# Variants of an antibody Fv against a Crocosphaera watsonii acetyltransferase

The target was a GNAT-family acetyltransferase from Crocosphaera watsonii, a homolog of Syn7942_2240. The sequence used may represent only one domain.

Target sequence: MCYEIVEQFNAAQIEDLCELYKLSWWGDDRQIPDIKIMLDNSDINLGICEKKSQKLVGFTRVLTDYIYRATIYVIIN

Starting Fv: VH: QVQLQQSGPRLVRPSQTLSLTCAISGDSISSGLLEWSWIRQSPSRGLEWLGRTWVRSKWSNDYAVSVKSRITVNPDTSRNQFTLQLNSVTPEDTALYYCARILGSGEYLVNTFDYWGQGTLVTVSS VL: QSALTQPASVSGSPGQSITISCTGTSSAVKKLKYVSWYQQHPDKAPKVLLYEDSKRPSGVSSRFSGSKSGNTASLTISGLQAEDQADYHCSSQLTYSEYVFGGGTKLTVL

Modelled complex:
């Protein structure tokens, strides 16, 4: 299985990200509009996608001031 | 080879609904890797993206803010085509209308309109 | 009008280099996403020149190059040729829900 890193997501991958949150062990039920806002307000977004299907199977985002601090959020399934 | 073939009336009266069809060959409208869009072009506004449809878990749409109160883009999976409906048209909706495919992900041509229909000049006039 | 601003026209002589800019307005664009560039000859649909800011599709001449810095993307055409005379458009996503095109630039080869 070949994977690639993406820094921007298409509409289908945003749906995949919504599903990743729902499949988390605590059942995070984020809605698509909020996910779009979250992505637009994160300083760095990285997704891991299967090359063939382009399905998003991993995600991380970073909030940073690029000088002193960074906060990293990760979800993988 | 992927081809997008447009059809529909070229003259529409003000206040009526503009309807266009885009038939797809060489590809499936139901591909989870693709999005299908309508774009128009006029001398005053240039190229203007109008909306898209795609399917992952279900058929979904996004529409440009400027037209979202009047626009509908519908897939027709049995005919492998999608349609544009634009309600309550005015002469300002006169434009060359294109359908286009967008490859929204992958390593190649990401977020680009890589296949376009031939264009349909629609005139809105009394 | 458009959230992406391009010059209305540019001109150059054969063999020269020219650059076309595409700038997101601060009121409409907080962070310019990937930019694509299209070439459009008269009476034809646009054709992809560049994607993901600077990448060239197979079959596009290396005379076309792109860059992005801040909210401005640039298309550079080196070794200008007569057949480069066309309209040039940039596009990007305004938000994850909306695509936008620049106003277009008419290139005249003198």
């Amino acid at each position: 299985m070949c994977y690639e890193i993406v820094e921007q997501f298409n509409a289908a991958q945003i749906e995949d990200l919504c599903e990743l949150y729902k499949l988390s062990w605590w059942g995070d039920d984020r809605q698509i509009p909020d996910i779009k806002i979250m992505l637009d307000n994160s300083d760095i977004n990285l997704g891991i996608c299967e090359k063939k299907s382009q399905k998003l199977v991993g995600f991380t985002r970073v909030l940073t001031d690029y000088i002193y601090r960074a906060t990293i959020y990760v979800i993988i399934n | 080879q992927v081809q997008l073939q447009q059809s529909g009336p070229r003259l529409v009266r003000p206040s009526q609904t503009l309807s266009l069809t885009c038939a797809i060959s060489g590809d499936s409208i139901s591909s989870g890797l693709l999005e299908w869009s309508w774009i128009r072009q006029s001398p005053s506004r240039g190229l203007e993206w109008l909306g898209r449809t795609w399917v992952r878990s279900k058929w979904s749409n996004d529409y440009a803010v400027s037209v979202k109160s009047r626009i509908t883009v519908n897939p027709d999976t049995s005919r492998n085509q999608f349609t544009l409906q634009l309600n309550s048209v005015t002469p300002e909706d006169t434009a060359l209308y294109y359908c286009a495919r967008i490859l929204g992900s992958g390593e190649y041509l990401v977020n680009t309109f890589d296949y376009w229909g031939q264009g349909t000049l629609v005139t809105v006039s009394s | 009008q458009s959230a992406l601003t391009q010059p209305a026209s540019v001109s150059g002589s054969p063999g020269q280099s020219i650059t076309i800019s595409c700038t997101g307005t601060s009121s409409a664009v907080k962070k310019l996403k990937y930019v694509s560039w299209y070439q459009q000859h008269p009476d034809k649909a646009p054709k992809v020149l560049l994607y993901e800011d600077s990448k060239r599709p197979s079959g596009v001449s290396s005379r076309f190059s792109g860059s992005k810095s801040g909210n401005t993307a640039s298309l550079t055409i080196s070794g200008l040729q007569a057949e480069d005379q066309a309209d040039y458009h940039c596009s990007s996503q305004l938000t994850y829900s909306e695509y936008v095109f620049g106003g277009g630039t008419k290139l005249t080869v003198l």

The site covered two helical stretches, A11 to D16 and K36 to N41, with neighbouring strands and the loops around Q8 and Q54. Numbering ran sequentially along each chain, without an antibody scheme. Binder residues are marked VH or VL, and unmarked residues belong to the target.

All structures and binding outcomes here were computed, not measured. Each candidate was compared with the baseline, the best design up to that point.

## VH L33Y/R56H

Introduced into the starting Fv, VH L33Y/R56H produced a predicted gain in binding. In CDR-H1, VH L33 had touched only Q54, whereas the larger tyrosine lay against A12, Q13, D16 and S53 to K55 and hydrogen-bonded to D16. In CDR-H2, VH H56 kept the arginine's contacts with A12 and E15 but replaced its salt bridge to D16 with a hydrogen bond. Neither change could be credited alone, and both were carried forward.

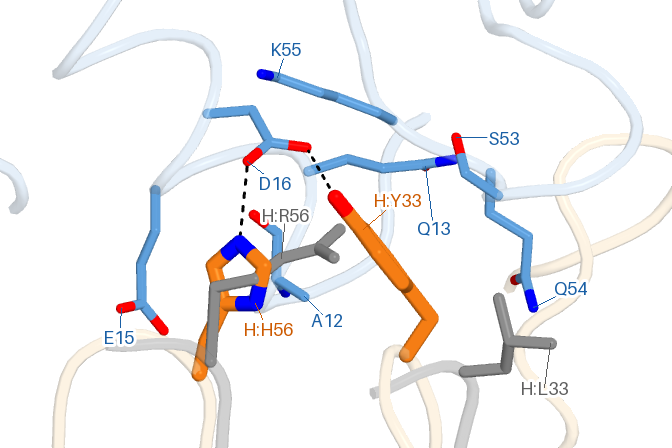
VH L33Y/R56H, with old side chains in gray, new ones in orange, and target residues including A12, D16 and Q54 in blue. These views use one predicted model apiece and draw its polar contacts as dashes; the text counts only contacts that most of the models share.

## VH Y33D/G106Y

With VH Y33D/G106Y, the complex was predicted to form far less readily. No reliable pose emerged, so contacts could not explain the loss. Aspartate may have been repelled by D16, or tyrosine may have crowded CDR-H3 where the glycine had only grazed E4. The baseline was retained.

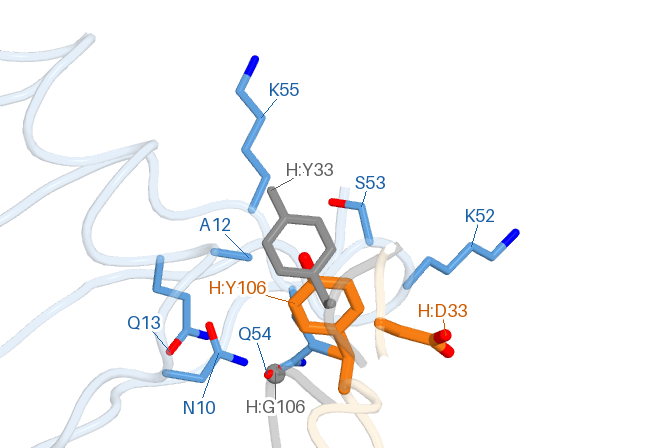
VH Y33D/G106Y with target N10, A12, Q13 and K52 to K55.

## VH E107Y/VL Y34N

Predicted binding dropped with VH E107Y/VL Y34N, and neither was kept. The CDR-H3 change removed a negative charge near E4 but gave up contact with K51, leaving the tyrosine just brushing Q54. In CDR-L1, VL N34 still touched Q8 but lost the backbone hydrogen bond to it. Packing also lapsed between VL K33 and Q8 and between VL Y96 and D40. A looser light-chain grip was a plausible cause, though the changes were not separated.

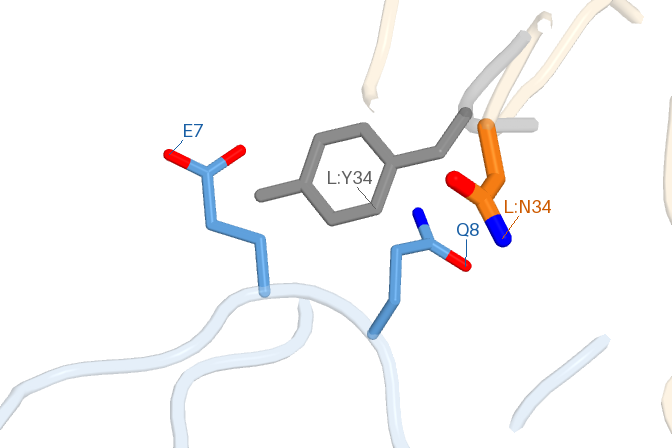
VL Y34N beside target E7 and Q8.

## VH L103G

Once VH L103G was made, the Fv was expected to bind better. Neither residue at this CDR-H3 position made lasting contact with the target, so contacts did not explain the gain. Glycine may have let the loop settle more comfortably. The change entered the baseline.

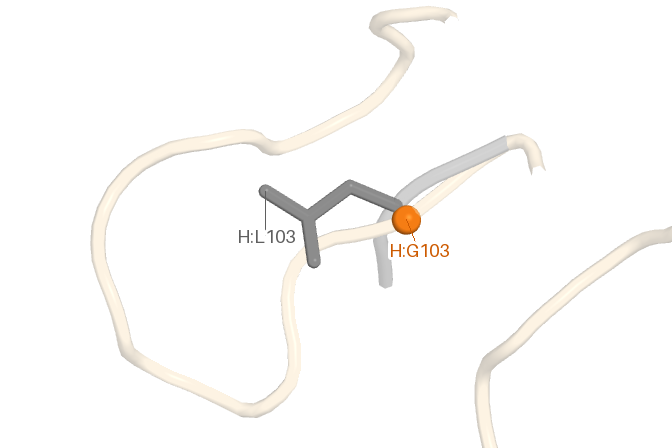
VH L103G, with no target residue near enough to draw.

## VH H56N

VH H56N left predicted affinity about the same and was not adopted. Like histidine, asparagine hydrogen-bonded to D16 and the backbone of A12. It also bonded to E15, and VH W54 gained packing against A12 and E15, while VH S57 lost its bonds to E15. These shifts may have cancelled out.

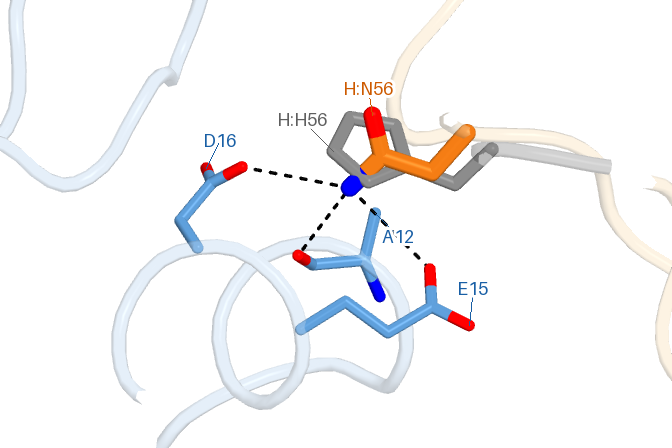
VH H56N beside target A12, E15 and D16.

## VL S97R

Introduced into the baseline, VL S97R produced a large loss in predicted binding. The CDR-L3 serine had hydrogen-bonded to K36, whereas arginine pressed its own positive charge against that lysine. Trading a hydrogen bond for repulsion probably caused the loss, and serine stayed.

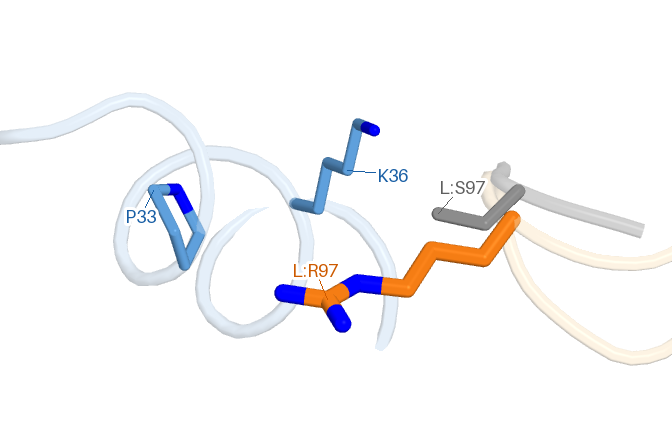
VL S97R with target P33 and K36.

## VH H56W

After VH H56W, the modelled complex formed less readily. Tryptophan reached E19 and still bonded to D16, but the bond to the backbone of A12 disappeared, as did those from VH W54 and VH S57 to E15. The bulky ring appeared to disturb the polar network of CDR-H2 more than its added packing repaid. Histidine was retained.

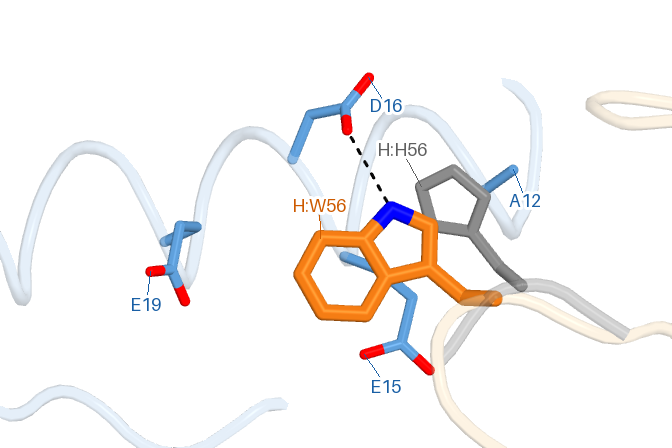
VH H56W among target A12, E15, D16 and E19.

## VH R52N

Computed binding stayed about level with VH R52N, which was not kept. It removed a CDR-H2 positive charge near K36, but asparagine found no stable partner, and VH E35 went from bonding with the backbone of A11 to simply resting against that residue. This may have offset any relief from repulsion.

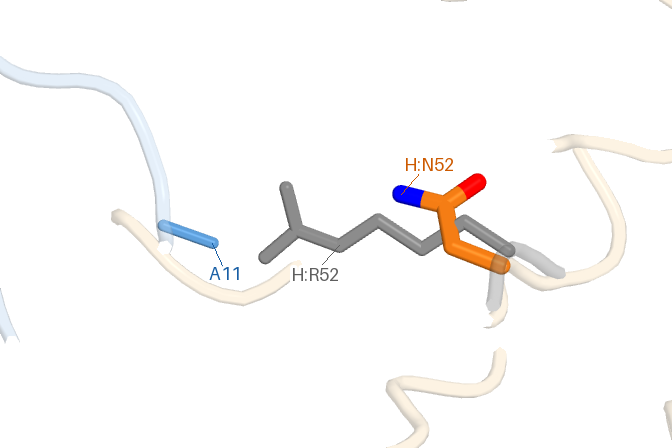
VH R52N with target A11.

## VH S105F

Carrying VH S105F, the Fv was predicted to bind about equally well. The CDR-H3 serine had no persistent contact in this baseline, while phenylalanine lay against E4, C49 and Q54 and made a backbone hydrogen bond to Q54. Covering a largely polar patch with a hydrophobic ring may have earned little. Serine remained.

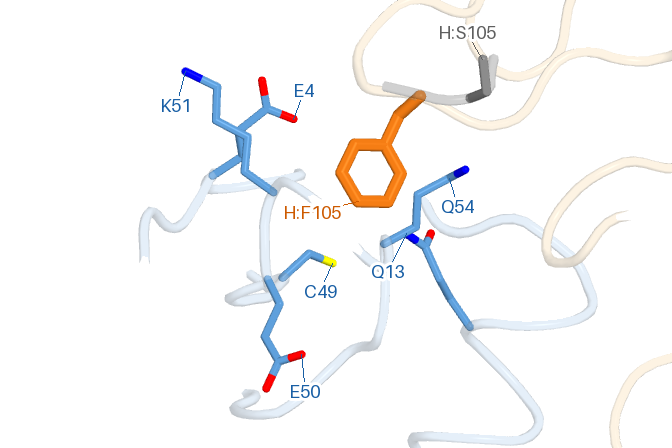
VH S105F near target E4, C49 and Q54, with the old binder laid onto the new pose.

## VL Y96Q

VL Y96Q did not appreciably alter predicted affinity and was set aside. The CDR-L3 tyrosine had nestled among F9, I14, K36, L39 and D40. Glutamine lost F9, kept the others and hydrogen-bonded to D40, while bonds appeared from VL Q93 to Q8 and from the VH Y33 backbone to N10. Polar contacts seemed to compensate for the missing ring.

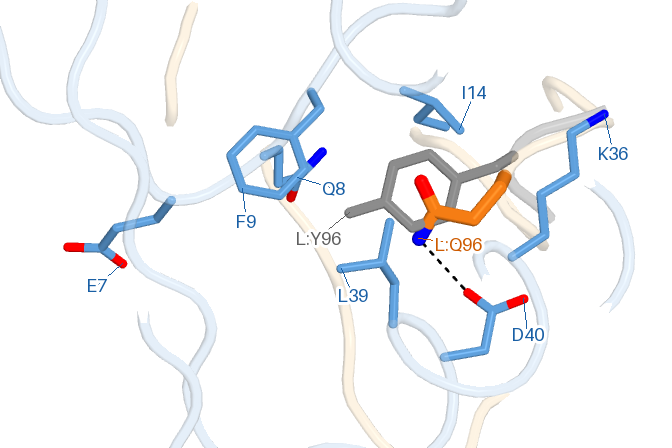
VL Y96Q among target F9, I14, K36, L39 and D40.

## VH H56D

Placed in the baseline, VH H56D produced a large predicted loss in binding and was discarded. Aspartate sat close to the acidic E15 and D16 and lacked histidine's hydrogen bonds to A12 and D16. VH S57 also lost its bonds to E15, but that had been tolerated with VH H56N, making charge repulsion the likelier cause.

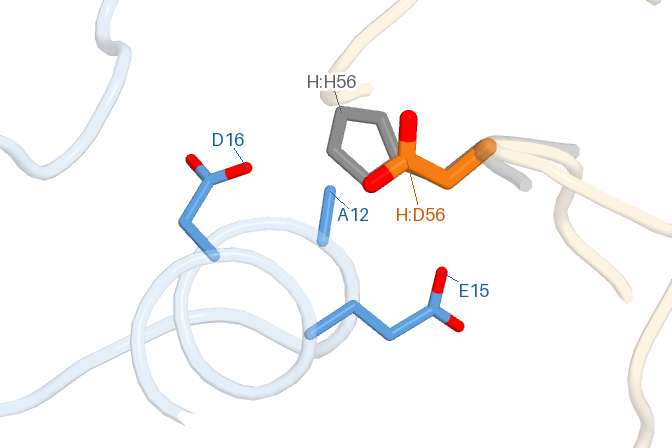
VH H56D beside target A12, E15 and D16.

## VH S57I

With VH S57I, the complex was expected to form about as readily. Isoleucine kept the backbone hydrogen bond to E15 and replaced the side-chain bond with packing, while VH N111 gained contact with N10. The hydroxyl at this CDR-H2 position therefore seemed dispensable. The baseline was unchanged.

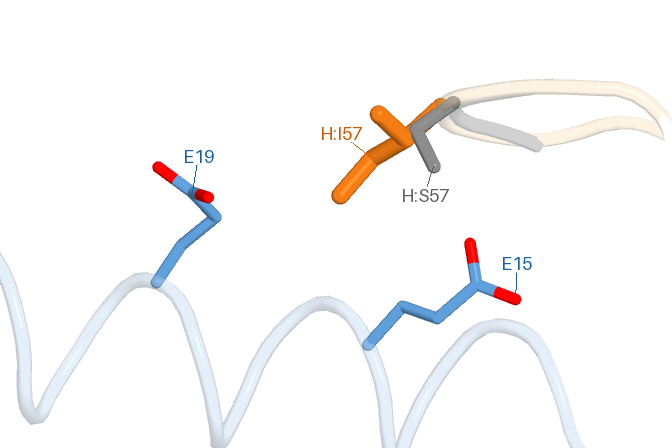
VH S57I with target E15 and E19.

## VH S57Y/S105L

Given VH S57Y/S105L, predicted binding held roughly steady, and neither change was adopted. VH Y57 preserved the backbone bond to E15, leaned on E15 and E19, and hydrogen-bonded to D16. VH L105 only skimmed K52 to Q54, where serine had made no lasting contact. The added contacts brought no net benefit.

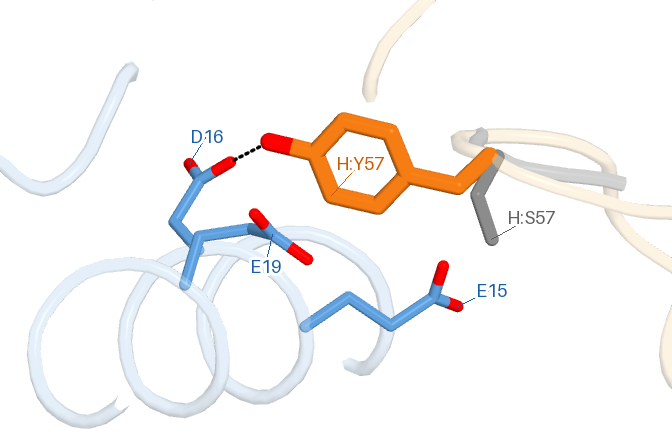
VH S57Y with target E15, D16 and E19.

## VH V110L

When VH V110L was made, the Fv was predicted to bind better. Valine at this CDR-H3 position had made no stable contact, but the longer leucine reached N10. The VH Y33 backbone also bonded to N10, and VH S105 gained hydrogen bonds to E4 and Q13. The extra reach may have seated the whole loop more snugly. This candidate became the baseline.

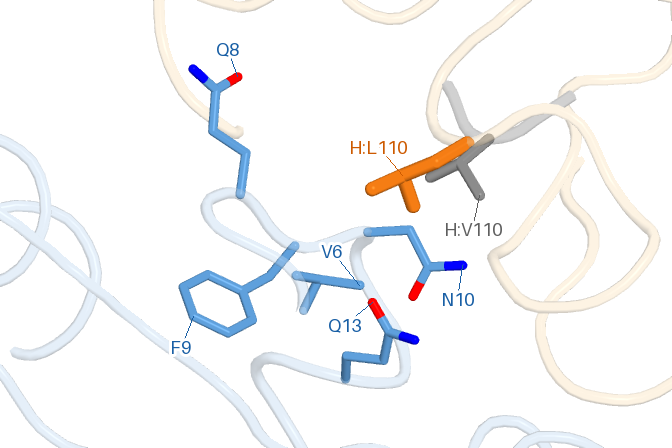
VH V110L near target Q8, F9, N10 and Q13.

## VH Y33K

VH Y33K made little difference to computed affinity and was not kept. Lysine gave up most of tyrosine's broad footprint, touching S53 and bonding to the backbone of K52. CDR-H3 exchanged contacts around Q54 and lost the VH S105 bond to E4, while VH L110 reached Q8. That rearrangement may have compensated, suggesting the ring was not essential.

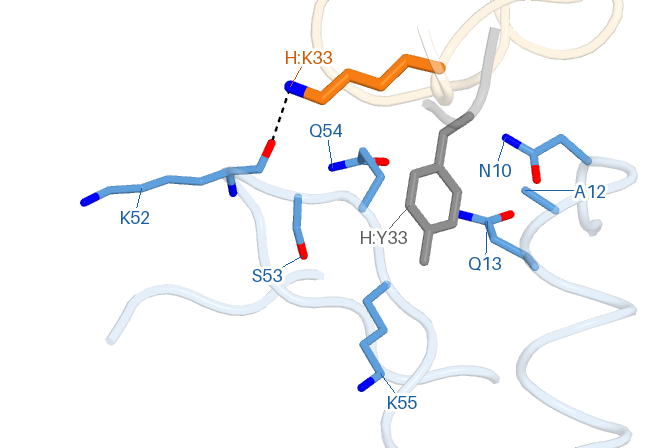
VH Y33K with target N10, A12, Q13 and K52 to K55.

## VH L109Y/VL Y34K

Added to the baseline, VH L109Y/VL Y34K produced no clear change in predicted binding, and both were left out. VH position 109 had no settled contact with either residue. VL K34 replaced tyrosine's bond to the backbone of E7 with a salt bridge to its side chain, and retained both the packing and the backbone bond at Q8. VL N34 had lost that backbone bond, hinting that it mattered more than the ring, although both candidates carried another change.

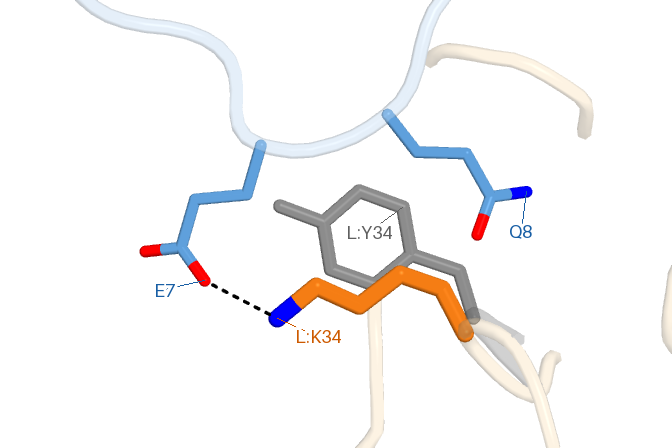
VL Y34K beside target E7 and Q8.

## VH G106R

After VH G106R, the modelled complex formed about as readily. Glycine's backbone bond to E4 was lost, and arginine found no lasting partner. Bonds from VH S105 to E4 and VL K30 to N41 also lapsed, while VH H56 regained its bond to the backbone of A12. The E4 contacts thus appeared expendable. The change was not adopted.

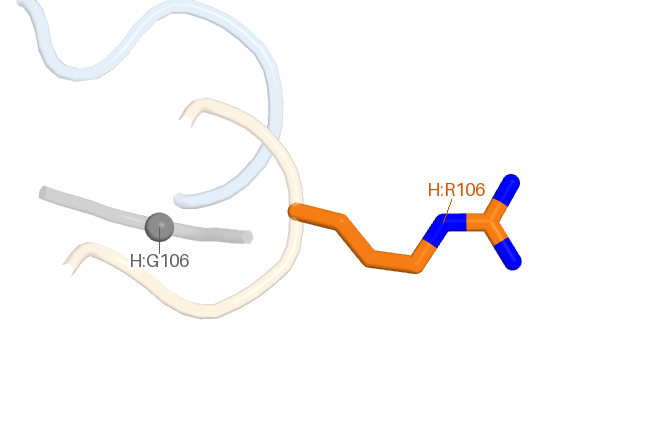
VH G106R, with the old binder laid onto the new pose and no target residue near enough to draw.

## The final design and what the target favored

The best design carried VH L33Y/R56H/L103G/V110L. It was predicted to bind far better than the start, with a confidently modelled interface.

Final Fv: VH: QVQLQQSGPRLVRPSQTLSLTCAISGDSISSGYLEWSWIRQSPSRGLEWLGRTWVHSKWSNDYAVSVKSRITVNPDTSRNQFTLQLNSVTPEDTALYYCARIGGSGEYLLNTFDYWGQGTLVTVSS VL: QSALTQPASVSGSPGQSITISCTGTSSAVKKLKYVSWYQQHPDKAPKVLLYEDSKRPSGVSSRFSGSKSGNTASLTISGLQAEDQADYHCSSQLTYSEYVFGGGTKLTVL

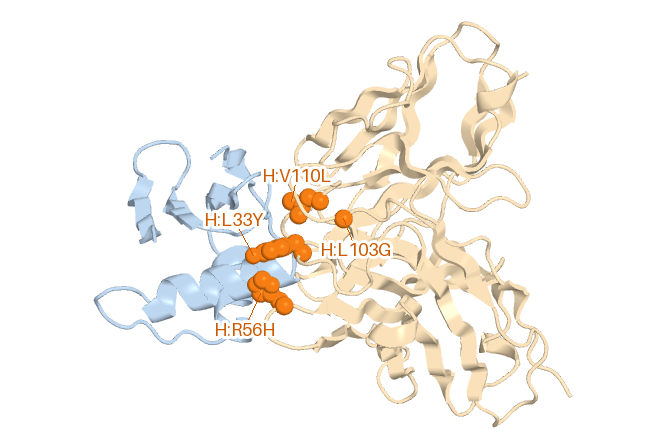
The final complex, with the target in pale blue, the binder in pale orange and the side chains of VH L33Y/R56H/L103G/V110L as orange spheres.

The predictions favored a modestly sized polar residue, histidine or asparagine, at VH 56 facing E15 and D16, and a small hydrogen-bonding residue at VL 97 facing K36. In CDR-H3 they favored glycine at VH 103 and leucine at VH 110 against N10. Tyrosines at VH 33 and VL 96 supplied broad packing, although lysine and glutamine, respectively, did about as well. CDR-L1 held Q8 through the backbone of VL 34, with tyrosine or lysine there, and D40 through the positive charge of VL K33.

The clearest things to avoid were an acid or a bulky ring at VH 56 and a positive charge at VL 97. VH Y33D/G106Y and VH E107Y/VL Y34N were disfavored as pairs. Larger side chains at VH 57 and VH 105 added contact without improving predicted binding.